The target was an archaeal lipoate--protein ligase from Nitrososphaerota: MDPDRDGTVVTAHTAKLEKMVRIRLDYSRQSRTIRSIRITGDFFMHPEDAIEGLETGLRGAELERDALRQRISSALAGTRCFGFDAESLAGAILDAGGGAP

The starting binder was a nanobody (VHH): EVQLVESGGGLVQPGGSLRLSCAASGFTFSDNPLAWYRQAPGKGRELVAGILKDRSTYYADSVKGRFTISRDNAKNTLYLQMNSLRPEDTAVYYCAAFVYDPATDSQKYHWGQGTLVTVSS

Backbone model:
Amino acid sequence: MDPDRDGTVVTAHTAKLEKMVRIRLDYSRQSRTIRSIRITGDFFMHPEDAIEGLETGLRGAELERDALRQRISSALAGTRCFGFDAESLAGAILDAGGGAP
Amino acid sequence: EVQLVESGGGLVQPGGSLRLSCAASGFTFSDNPLAWYRQAPGKGRELVAGILKDRSTYYADSVKGRFTISRDNAKNTLYLQMNSLRPEDTAVYYCAAFVYDPATDSQKYHWGQGTLVTVSS
């Protein structure tokens, strides 16, 4: 089975937020939900596994600004992150997914 | 192979100064975020200061105005200038790099061995 024929879309997107961030996004075209995401770039997070928690916490998220912002904000709670915030990252993920609903 | 080697730790009196260095190899130093962390006895490791590729800097509130992070990309070296040291700054200080690996398309922290700073009268 071809993943694209099953409605899964894979994109890679580089965004200039406060800092440069690269997003690789696999999402369902039909449900417009995230299957997997990878976030890399000019930033750091503490504790050291916070980025993995953020990436995992976005699985199943709807590609919609408020839903993304809420998921990201929840994942960033109790962490220190320098280079982006929930609003800017939500926008970049939407752009990687083909824009706002 | 990523290697980070700290130096410059030691015993100093309150109010004194120290300069920590971290010599880096095995990755493109100028392309990656860098930081200093510390771990005091009985506590978790905490972020002290960070410096991004674009040289934007971040400091923990407890060290603002006293510590200065800097990077020398020509020498592949990260620095922490620590002034007005206090007993609560006593800790093992670690150099950290958040290194992108294109082979795995992932970004991971790498750590040095640490250097001990003791602030005691």
């Amino acid at each position: 089975m071809d993943p694209d024929r099953d409605g899964t879309v894979v994109t890679a997107h580089t965004a200039k937020l406060e800092k440069m961030v690269r997003i690789r996004l696999d999402y369902s075209r039909q449900s417009r939900t995230i299957r997997s995401i990878r976030i890399t770039g000019d930033f750091f997070m503490h504790p050291e596994d916070a980025i993995e928690g953020l990436e995992t916490g976005l699985r199943g998220a709807e590609l919609e600004r408020d839903a993304l912002r809420q998921r990201i904000s929840s994942a960033l709670a109790g962490t220190r992150c320098f280079g982006f915030d929930a609003e800017s990252l939500a926008g970049a993920i939407l752009d990687a997914g083909g824009g706002a609903p | 192979e990523v290697q980070l080697v700290e130096s410059g730790g030691g015993l100093v009196q309150p109010g004194g100064s120290l300069r920590l260095s971290c010599a880096a190899s095995g990755f493109t130093f100028s392309d990656n975020p860098l930081a200093w962390y510390r771990q005091a006895p009985g506590k978790g490791r905490e972020l002290v200061a960070g410096i991004l590729k674009d040289r934007s800097t971040y400091y923990a509130d407890s060290v603002k105005g006293r510590f200065t992070i800097s990077r020398d990309n020509a020498k592949n070296t990260l620095y922490l200038q620590m002034n007005s040291l206090r007993p609560e700054d006593t800790a093992v200080y670690y150099c950290a790099a958040f290194v992108y690996d294109p082979a795995t398309d992932s970004q991971k922290y790498h750590w040095g061995q640490g250097t001990l700073v003791t602030v005691s009268s």

The site centred on the target's stretch from Thr40 to His46, where strand and loop segments presented Asp42, the rings of Phe43 and Phe44, and backbone groups available for hydrogen bonding. Around it lay the target's Lys19, Arg22, Glu48 and Phe82. The nanobody met this surface with its three binding loops (CDR1, CDR2 and CDR3) and part of its framework. Residues are numbered sequentially along each chain, without an antibody scheme.

All structures and outcomes here were computed, and reflect how good an interface was predicted to be, with no experiment behind them. Each design was made from the best so far, the incumbent, and compared with it.

## Design 1: positions 106 and 107

Changing serine 106 to threonine and glutamine 107 to tyrosine in CDR3 was predicted to be severely damaging. Ser106 had only grazed the target's Arg38 and Thr40, whereas Gln107 had rested on Thr40 and hydrogen-bonded to the backbone of Gly41. The variant could not be placed reliably. Loss of the glutamine's bond was a plausible cause, though the replacements were not separated.

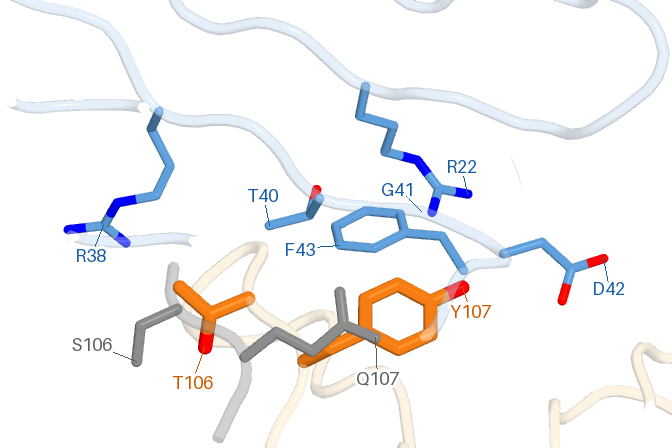
Serine 106 to threonine and glutamine 107 to tyrosine, with old side chains gray, new ones orange, and target residues including Arg38, Thr40 and Gly41 blue. Here and below, any dashes link polar atoms that lie close in one sampled model; a bond that most other predictions lack is treated as absent in the text.

## Design 2: positions 107 and 109

With glutamine 107 changed to leucine and tyrosine 109 to asparagine, the nanobody was predicted to bind far more weakly. Tyr109, also in CDR3, had hydrogen-bonded to the target's Met45 backbone and lain against Glu48. No dependable binding arrangement emerged. Leucine has no polar tip and asparagine is much shorter than tyrosine, so both links to the target's backbone may have failed.

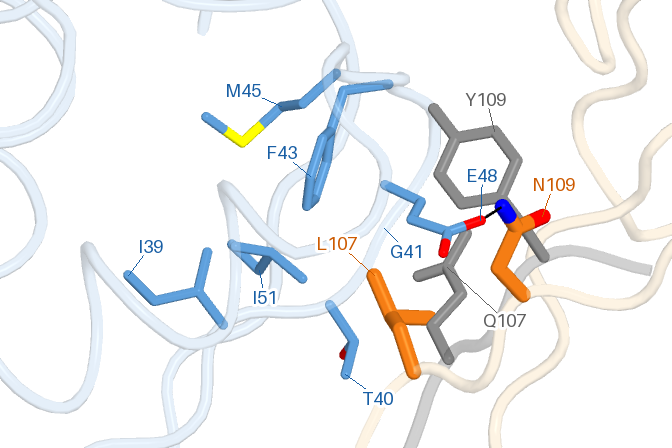
Glutamine 107 to leucine and tyrosine 109 to asparagine, near the target's Thr40, Gly41, Met45 and Glu48.

## Design 3: position 100

The CDR3 replacement of tyrosine 100 to histidine was predicted to be advantageous, and this design became the incumbent. Both rings sat against the target's Thr40, so the contacts did not explain the gain. A smaller polar ring may simply have suited this spot better.

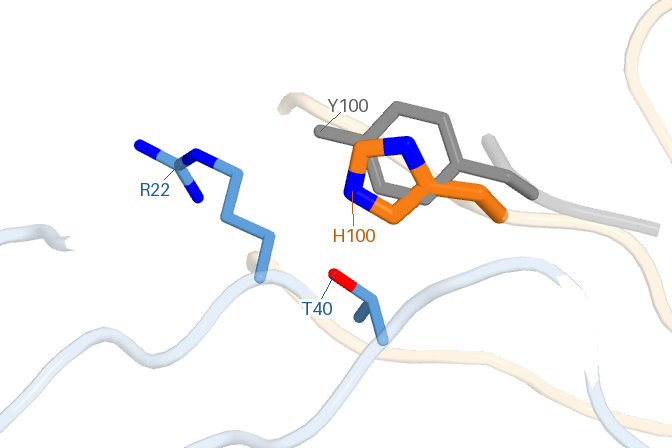
Tyrosine 100 to histidine, beside the target's Arg22 and Thr40.

## Design 4: positions 53 and 101

Changing lysine 53 to isoleucine in CDR2 and aspartate 101 to asparagine in CDR3 was predicted to be tolerated, with no clear gain, and neither was kept. Ile53 lay against the target's Asp42 and bonded to it through its own backbone, as the lysine had. Position 101 made no lasting contact in either form. The binder's His100 gained packing and a hydrogen bond with the target's Arg22, without a net benefit.

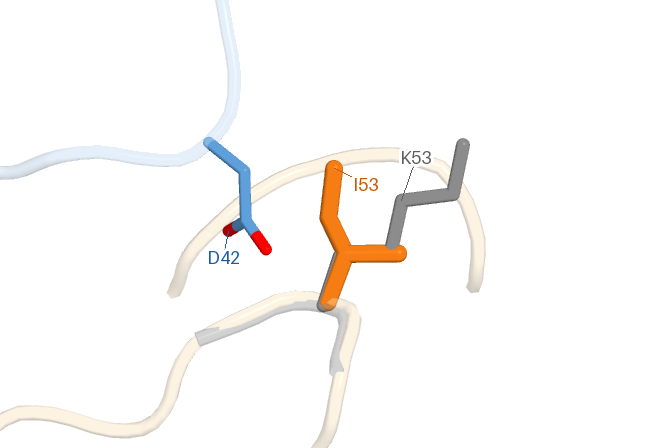
Lysine 53 to isoleucine, beside the target's Asp42.

## Design 5: position 52

Changing leucine 52 to isoleucine in CDR2 was predicted to be damaging. Leu52 had nestled among the target's Lys19, Asp42, Phe43 and Phe44. Isoleucine missed Phe43, and the binder's Asp54 lost its backbone hydrogen bond to the target's Asp42. Isoleucine branches closer to the main chain than leucine does, which may have disturbed the seating of the loop.

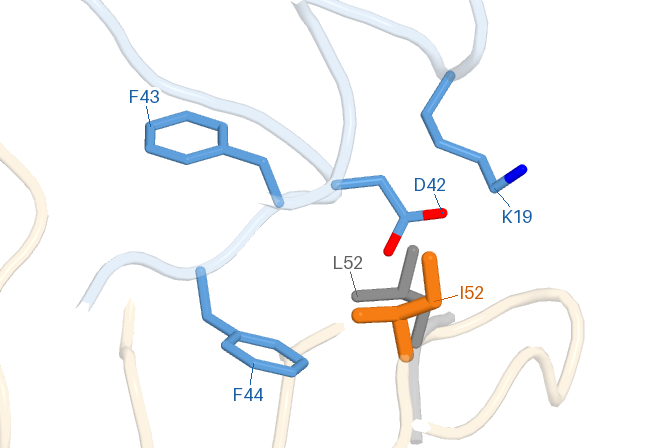
Leucine 52 to isoleucine, among the target's Lys19, Asp42, Phe43 and Phe44.

## Design 6: positions 52 and 58

A design combining leucine 52 to arginine with tyrosine 58 to glycine, both in CDR2, was predicted to bind much more weakly. Arg52 hydrogen-bonded to the target's Phe82 backbone but brought a positive charge close to Lys19. Gly58 gave up nearly all of the tyrosine's packing against the target's Phe44 and Phe82. Repulsion, the missing ring or both probably outweighed the new contacts, including those gained by the binder's framework.

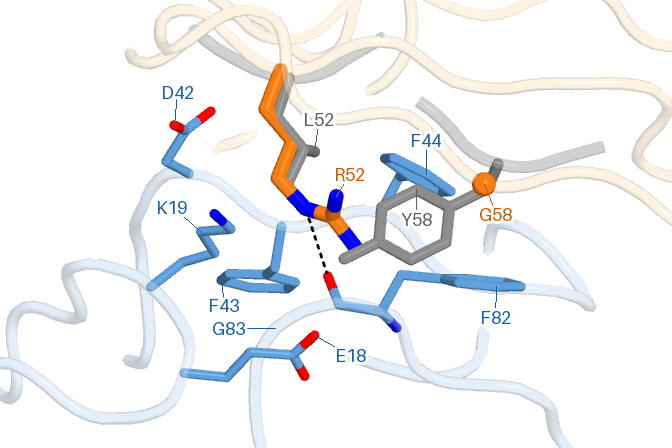
Leucine 52 to arginine and tyrosine 58 to glycine, near the target's Lys19, Asp42, Phe44 and Phe82.

## Design 7: position 107

Shortening glutamine 107 to asparagine was predicted to be highly damaging. The amide group remained, yet no trustworthy placement on the target was found. This suggested that reach mattered: with one methylene fewer, the side chain probably could not both lie along the target's Thr40 and bond to the Gly41 backbone.

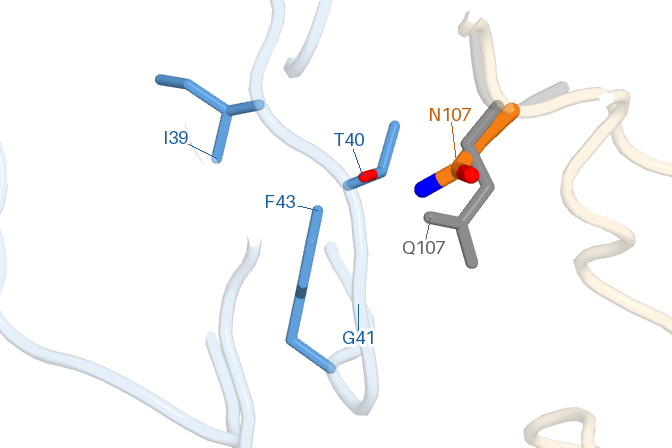
Glutamine 107 to asparagine, near the target's Thr40, Gly41 and Phe43.

## Design 8: positions 53 and 100

Changing lysine 53 to glycine while returning histidine 100 to tyrosine was predicted to be damaging. Gly53 kept its backbone bond to the target's Asp42 but no longer packed against it, and Tyr100 touched the target's Thr40 as histidine had. The result agreed with the earlier preference for histidine, leaving the glycine's share uncertain.

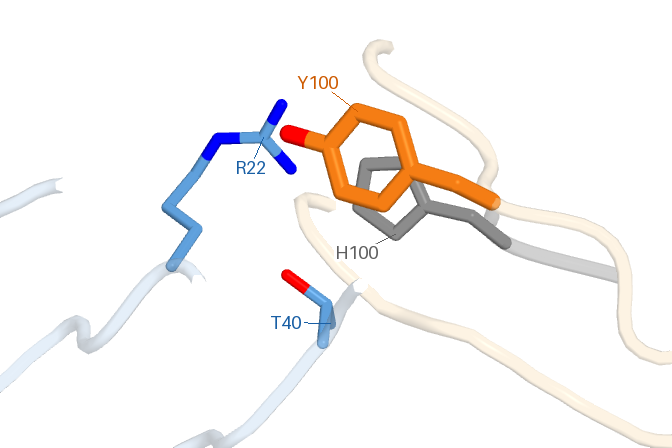
Histidine 100 to tyrosine, beside the target's Arg22 and Thr40.

## Design 9: positions 52 and 55

With leucine 52 changed to asparagine and arginine 55 to glycine in CDR2, the nanobody was predicted to bind more tightly. Both replacements joined His100 in the new incumbent. Asn52 gave up packing against the target's Lys19 and Phe43 but hydrogen-bonded to both the backbone and side chain of Asp42. Position 55 had no stable contact before or after. The new bonds may have helped, as may glycine's freedom to ease a turn.

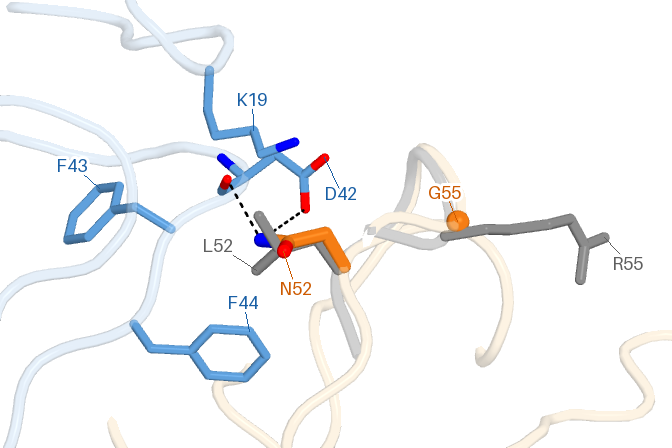
Leucine 52 to asparagine and arginine 55 to glycine, with the target's Lys19, Asp42, Phe43 and Phe44.

## Design 10: positions 34 and 109

Changing leucine 34 to proline in CDR1 and tyrosine 109 to phenylalanine was predicted to be severely damaging, with no reliable complex modelled. Leu34 had only brushed the target's Phe44, but proline could have distorted the binder's backbone. Phenylalanine, meanwhile, lacked the hydroxyl needed to bond to the target's Met45. Either could have accounted for the result.

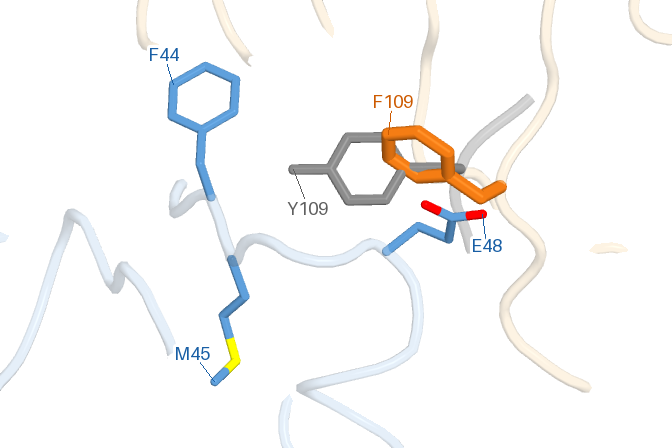
Tyrosine 109 to phenylalanine, with the variant laid onto the earlier design's pose beside the target's Phe44, Met45 and Glu48.

## Design 11: positions 52 and 53

The pairing of asparagine 52 to tyrosine with lysine 53 to isoleucine was predicted to be advantageous, and both passed into the incumbent. Tyr52 traded the asparagine's hydrogen bonds for broad packing across the target's Lys19, Asp42, Phe43, Phe44 and Phe82, while Ile53 preserved the lysine's contacts with Asp42. The binder's His100 engaged the target's Arg22, which lost its salt bridge to the binder's Asp105, and the binder's Phe98 left the target's Ile51.

An aromatic ring among the target's phenylalanines was an appealing explanation, especially as Ile53 had appeared in a neutral design, but Tyr52 was not tested alone.

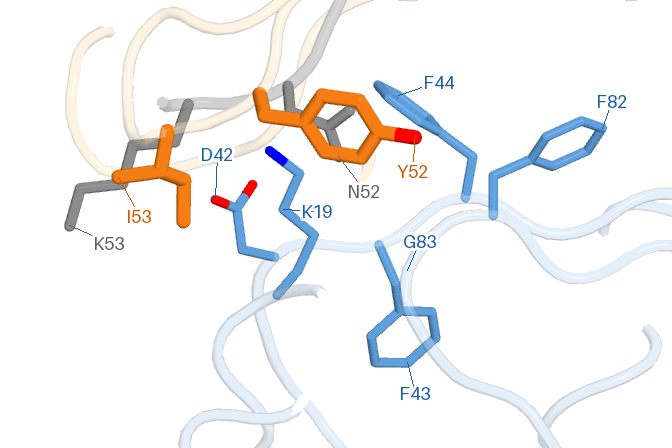
Asparagine 52 to tyrosine and lysine 53 to isoleucine, among the target's Lys19, Asp42, Phe43, Phe44 and Phe82.

## Design 12: positions 33 and 58

Changing proline 33 to lysine in CDR1 and tyrosine 58 to glutamate gave a design predicted to bind far more weakly. Pro33 had rested against the target's Asp42 and Phe44, and Tyr58 against its Phe82. The variant found no convincing position. Both replacements put charges where rings had met aromatic surface, probably a poor exchange because charged groups are costly to remove from water.

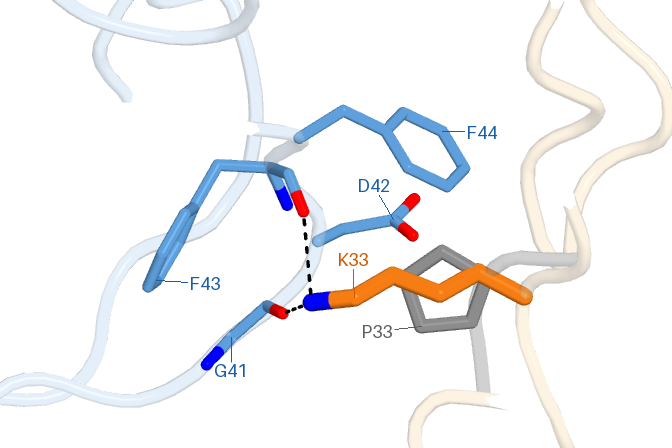
Proline 33 to lysine, near the target's Asp42, Phe43 and Phe44.

## Design 13: position 107

Trimming glutamine 107 to alanine was predicted to be strongly damaging. Alanine still touched the target's Thr40 but could not bond to the Gly41 backbone, and the binder's Tyr52 lost contact with the target's Phe43. Together with the asparagine result, this implied that the position needed both a polar tip and the length to deliver it.

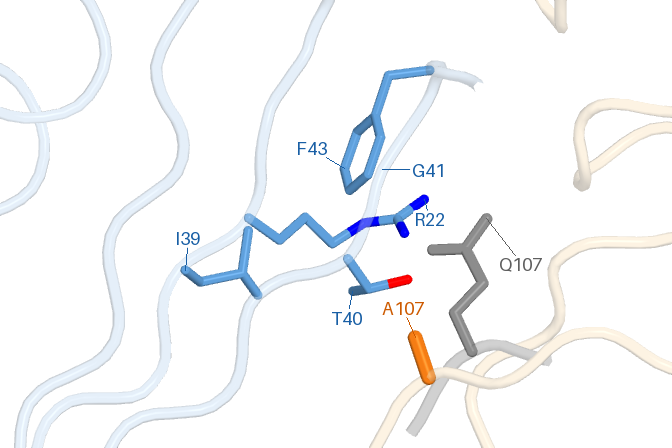
Glutamine 107 to alanine, near the target's Thr40, Gly41 and Phe43.

## Design 14: positions 51 and 109

With the binder's isoleucine 51 changed to valine and tyrosine 109 to arginine, the design was predicted to bind much more weakly. Position 51, in CDR2, only skimmed the target's Phe44 either way. Arg109 lay against the target's Glu48 and Asp49 and formed a salt bridge with Glu52, but the Met45 backbone bond was gone. The binder's Tyr52 and Phe98 also left the target's Phe43, and its Pro33 left the target's Asp42. A favorable charge pair apparently could not make up for the altered fit.

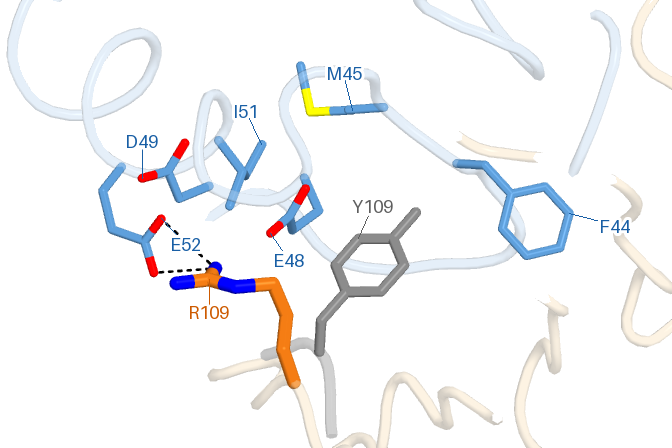
Tyrosine 109 to arginine, near the target's Met45, Glu48, Asp49 and Glu52.

## Design 15: position 33

The single replacement of proline 33 to leucine was predicted to be severely damaging. Leucine kept the contacts with the target's Asp42 and Phe44 and added Phe43, while the binder's Leu47 gained contact with Phe44. This extra packing did not explain the loss. Proline's compact, rigid ring may have held CDR1 in a useful shape.

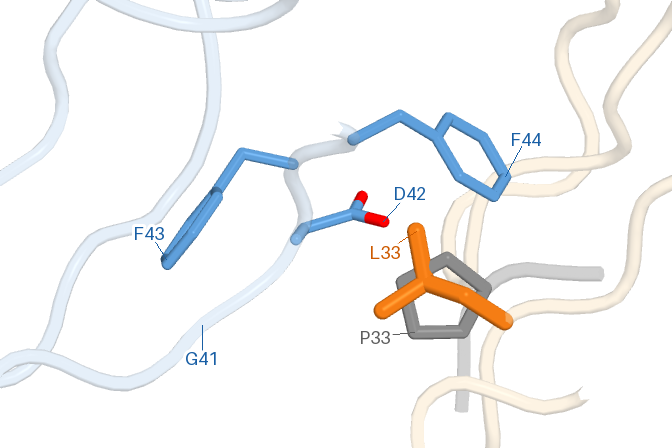
Proline 33 to leucine, beside the target's Asp42, Phe43 and Phe44.

## Design 16: positions 50 and 53

Changing glycine 50 to serine and isoleucine 53 to tryptophan in CDR2 was predicted to be damaging. Ser50 pressed against the target's Phe44, which glycine had scarcely reached, and Trp53 retained the interactions with the target's Asp42. Other contacts appeared, including a hydrogen bond from the binder's Tyr58 to the target's Arg80. The contacts offered no clear cause, although the added bulk may have strained the loop.

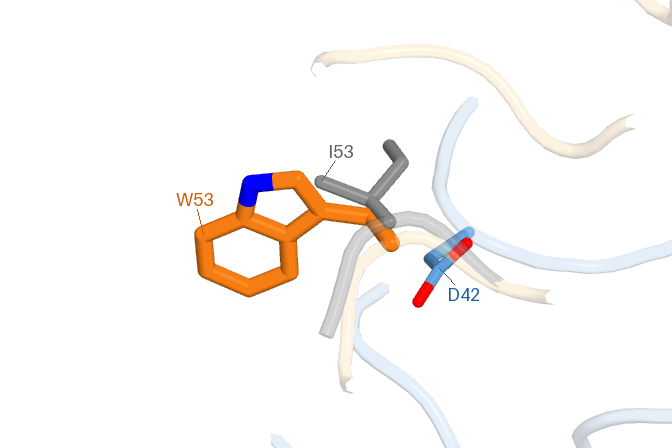
Isoleucine 53 to tryptophan, beside the target's Asp42.

## Design 17: positions 35 and 54

A design carrying alanine 35 to tyrosine in CDR1 and aspartate 54 to glutamine in CDR2 was predicted to bind far more weakly. Tyr35 stayed against the target's Phe44 and bonded to the Phe43 backbone, but the binder's Pro33 lost its hold on Phe44. Gln54 forfeited the salt bridge to the target's Lys19 and the backbone bond to Asp42. Those losses, or crowding by the tyrosine, probably outweighed any relief from removing a negative charge near Asp42.

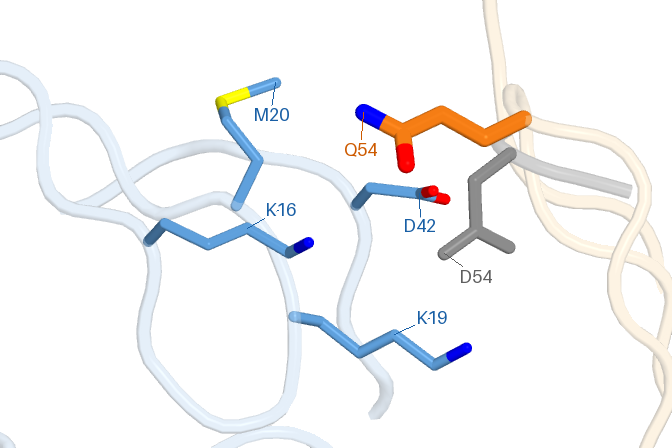
Aspartate 54 to glutamine, near the target's Lys16, Lys19 and Asp42.

## Design 18: position 98

Changing phenylalanine 98 to methionine in CDR3 was predicted to be damaging. Methionine still met the target's Phe43, but the binder's His100 no longer packed against the target's Arg22. A flexible chain probably matched Phe43 less well than a flat aromatic ring had.

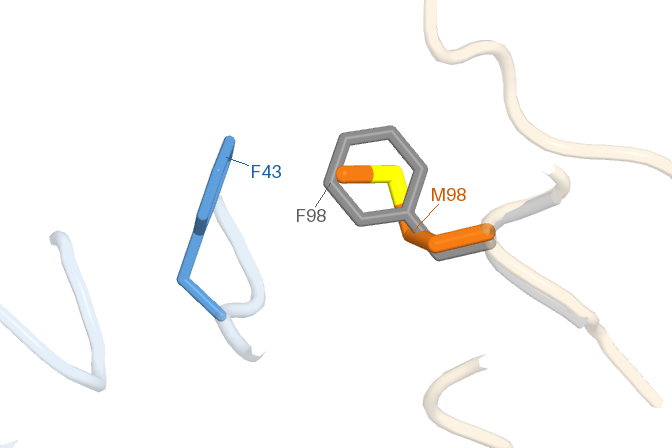
Phenylalanine 98 to methionine, beside the target's Phe43.

## The resulting nanobody

The best overall was design 11, predicted to bind far more tightly than the starting nanobody: EVQLVESGGGLVQPGGSLRLSCAASGFTFSDNPLAWYRQAPGKGRELVAGIYIDGSTYYADSVKGRFTISRDNAKNTLYLQMNSLRPEDTAVYYCAAFVHDPATDSQKYHWGQGTLVTVSS

It carried leucine 52 to tyrosine, lysine 53 to isoleucine, arginine 55 to glycine and tyrosine 100 to histidine, and its interface was modelled with confidence.

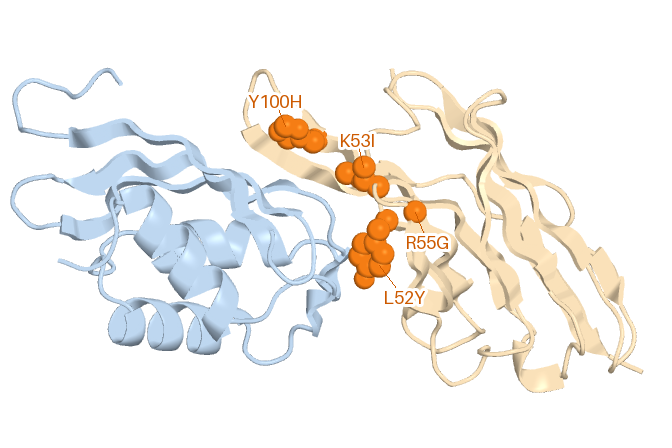
The whole final complex, with the target pale blue, the binder pale orange and the side chains that differ from the start as orange spheres.

## What the target wanted

In CDR3, the predictions favored side chains able to hydrogen-bond to the target's backbone: Gln107 to Gly41, and Tyr109 to Met45. Every design that altered either fared far worse, although Tyr109 was never replaced alone. They also preferred histidine to tyrosine at binder position 100, beside the target's Thr40 and Arg22.

Over the target's Phe43, Phe44 and Phe82, the predictions favored rings on the binder: Pro33, Phe98 and, on evidence from paired replacements, Tyr52 and Tyr58. The favored CDR2 also held the target's Asp42 through the backbone at positions 53 and 54, and offered Asp54 to the target's Lys19.

The predictions argued against shortening Gln107, replacing Pro33, using isoleucine at position 52, or putting charges against the aromatic patch. Extra contacts alone were a poor guide, since several designs gained them and were still predicted to bind more weakly.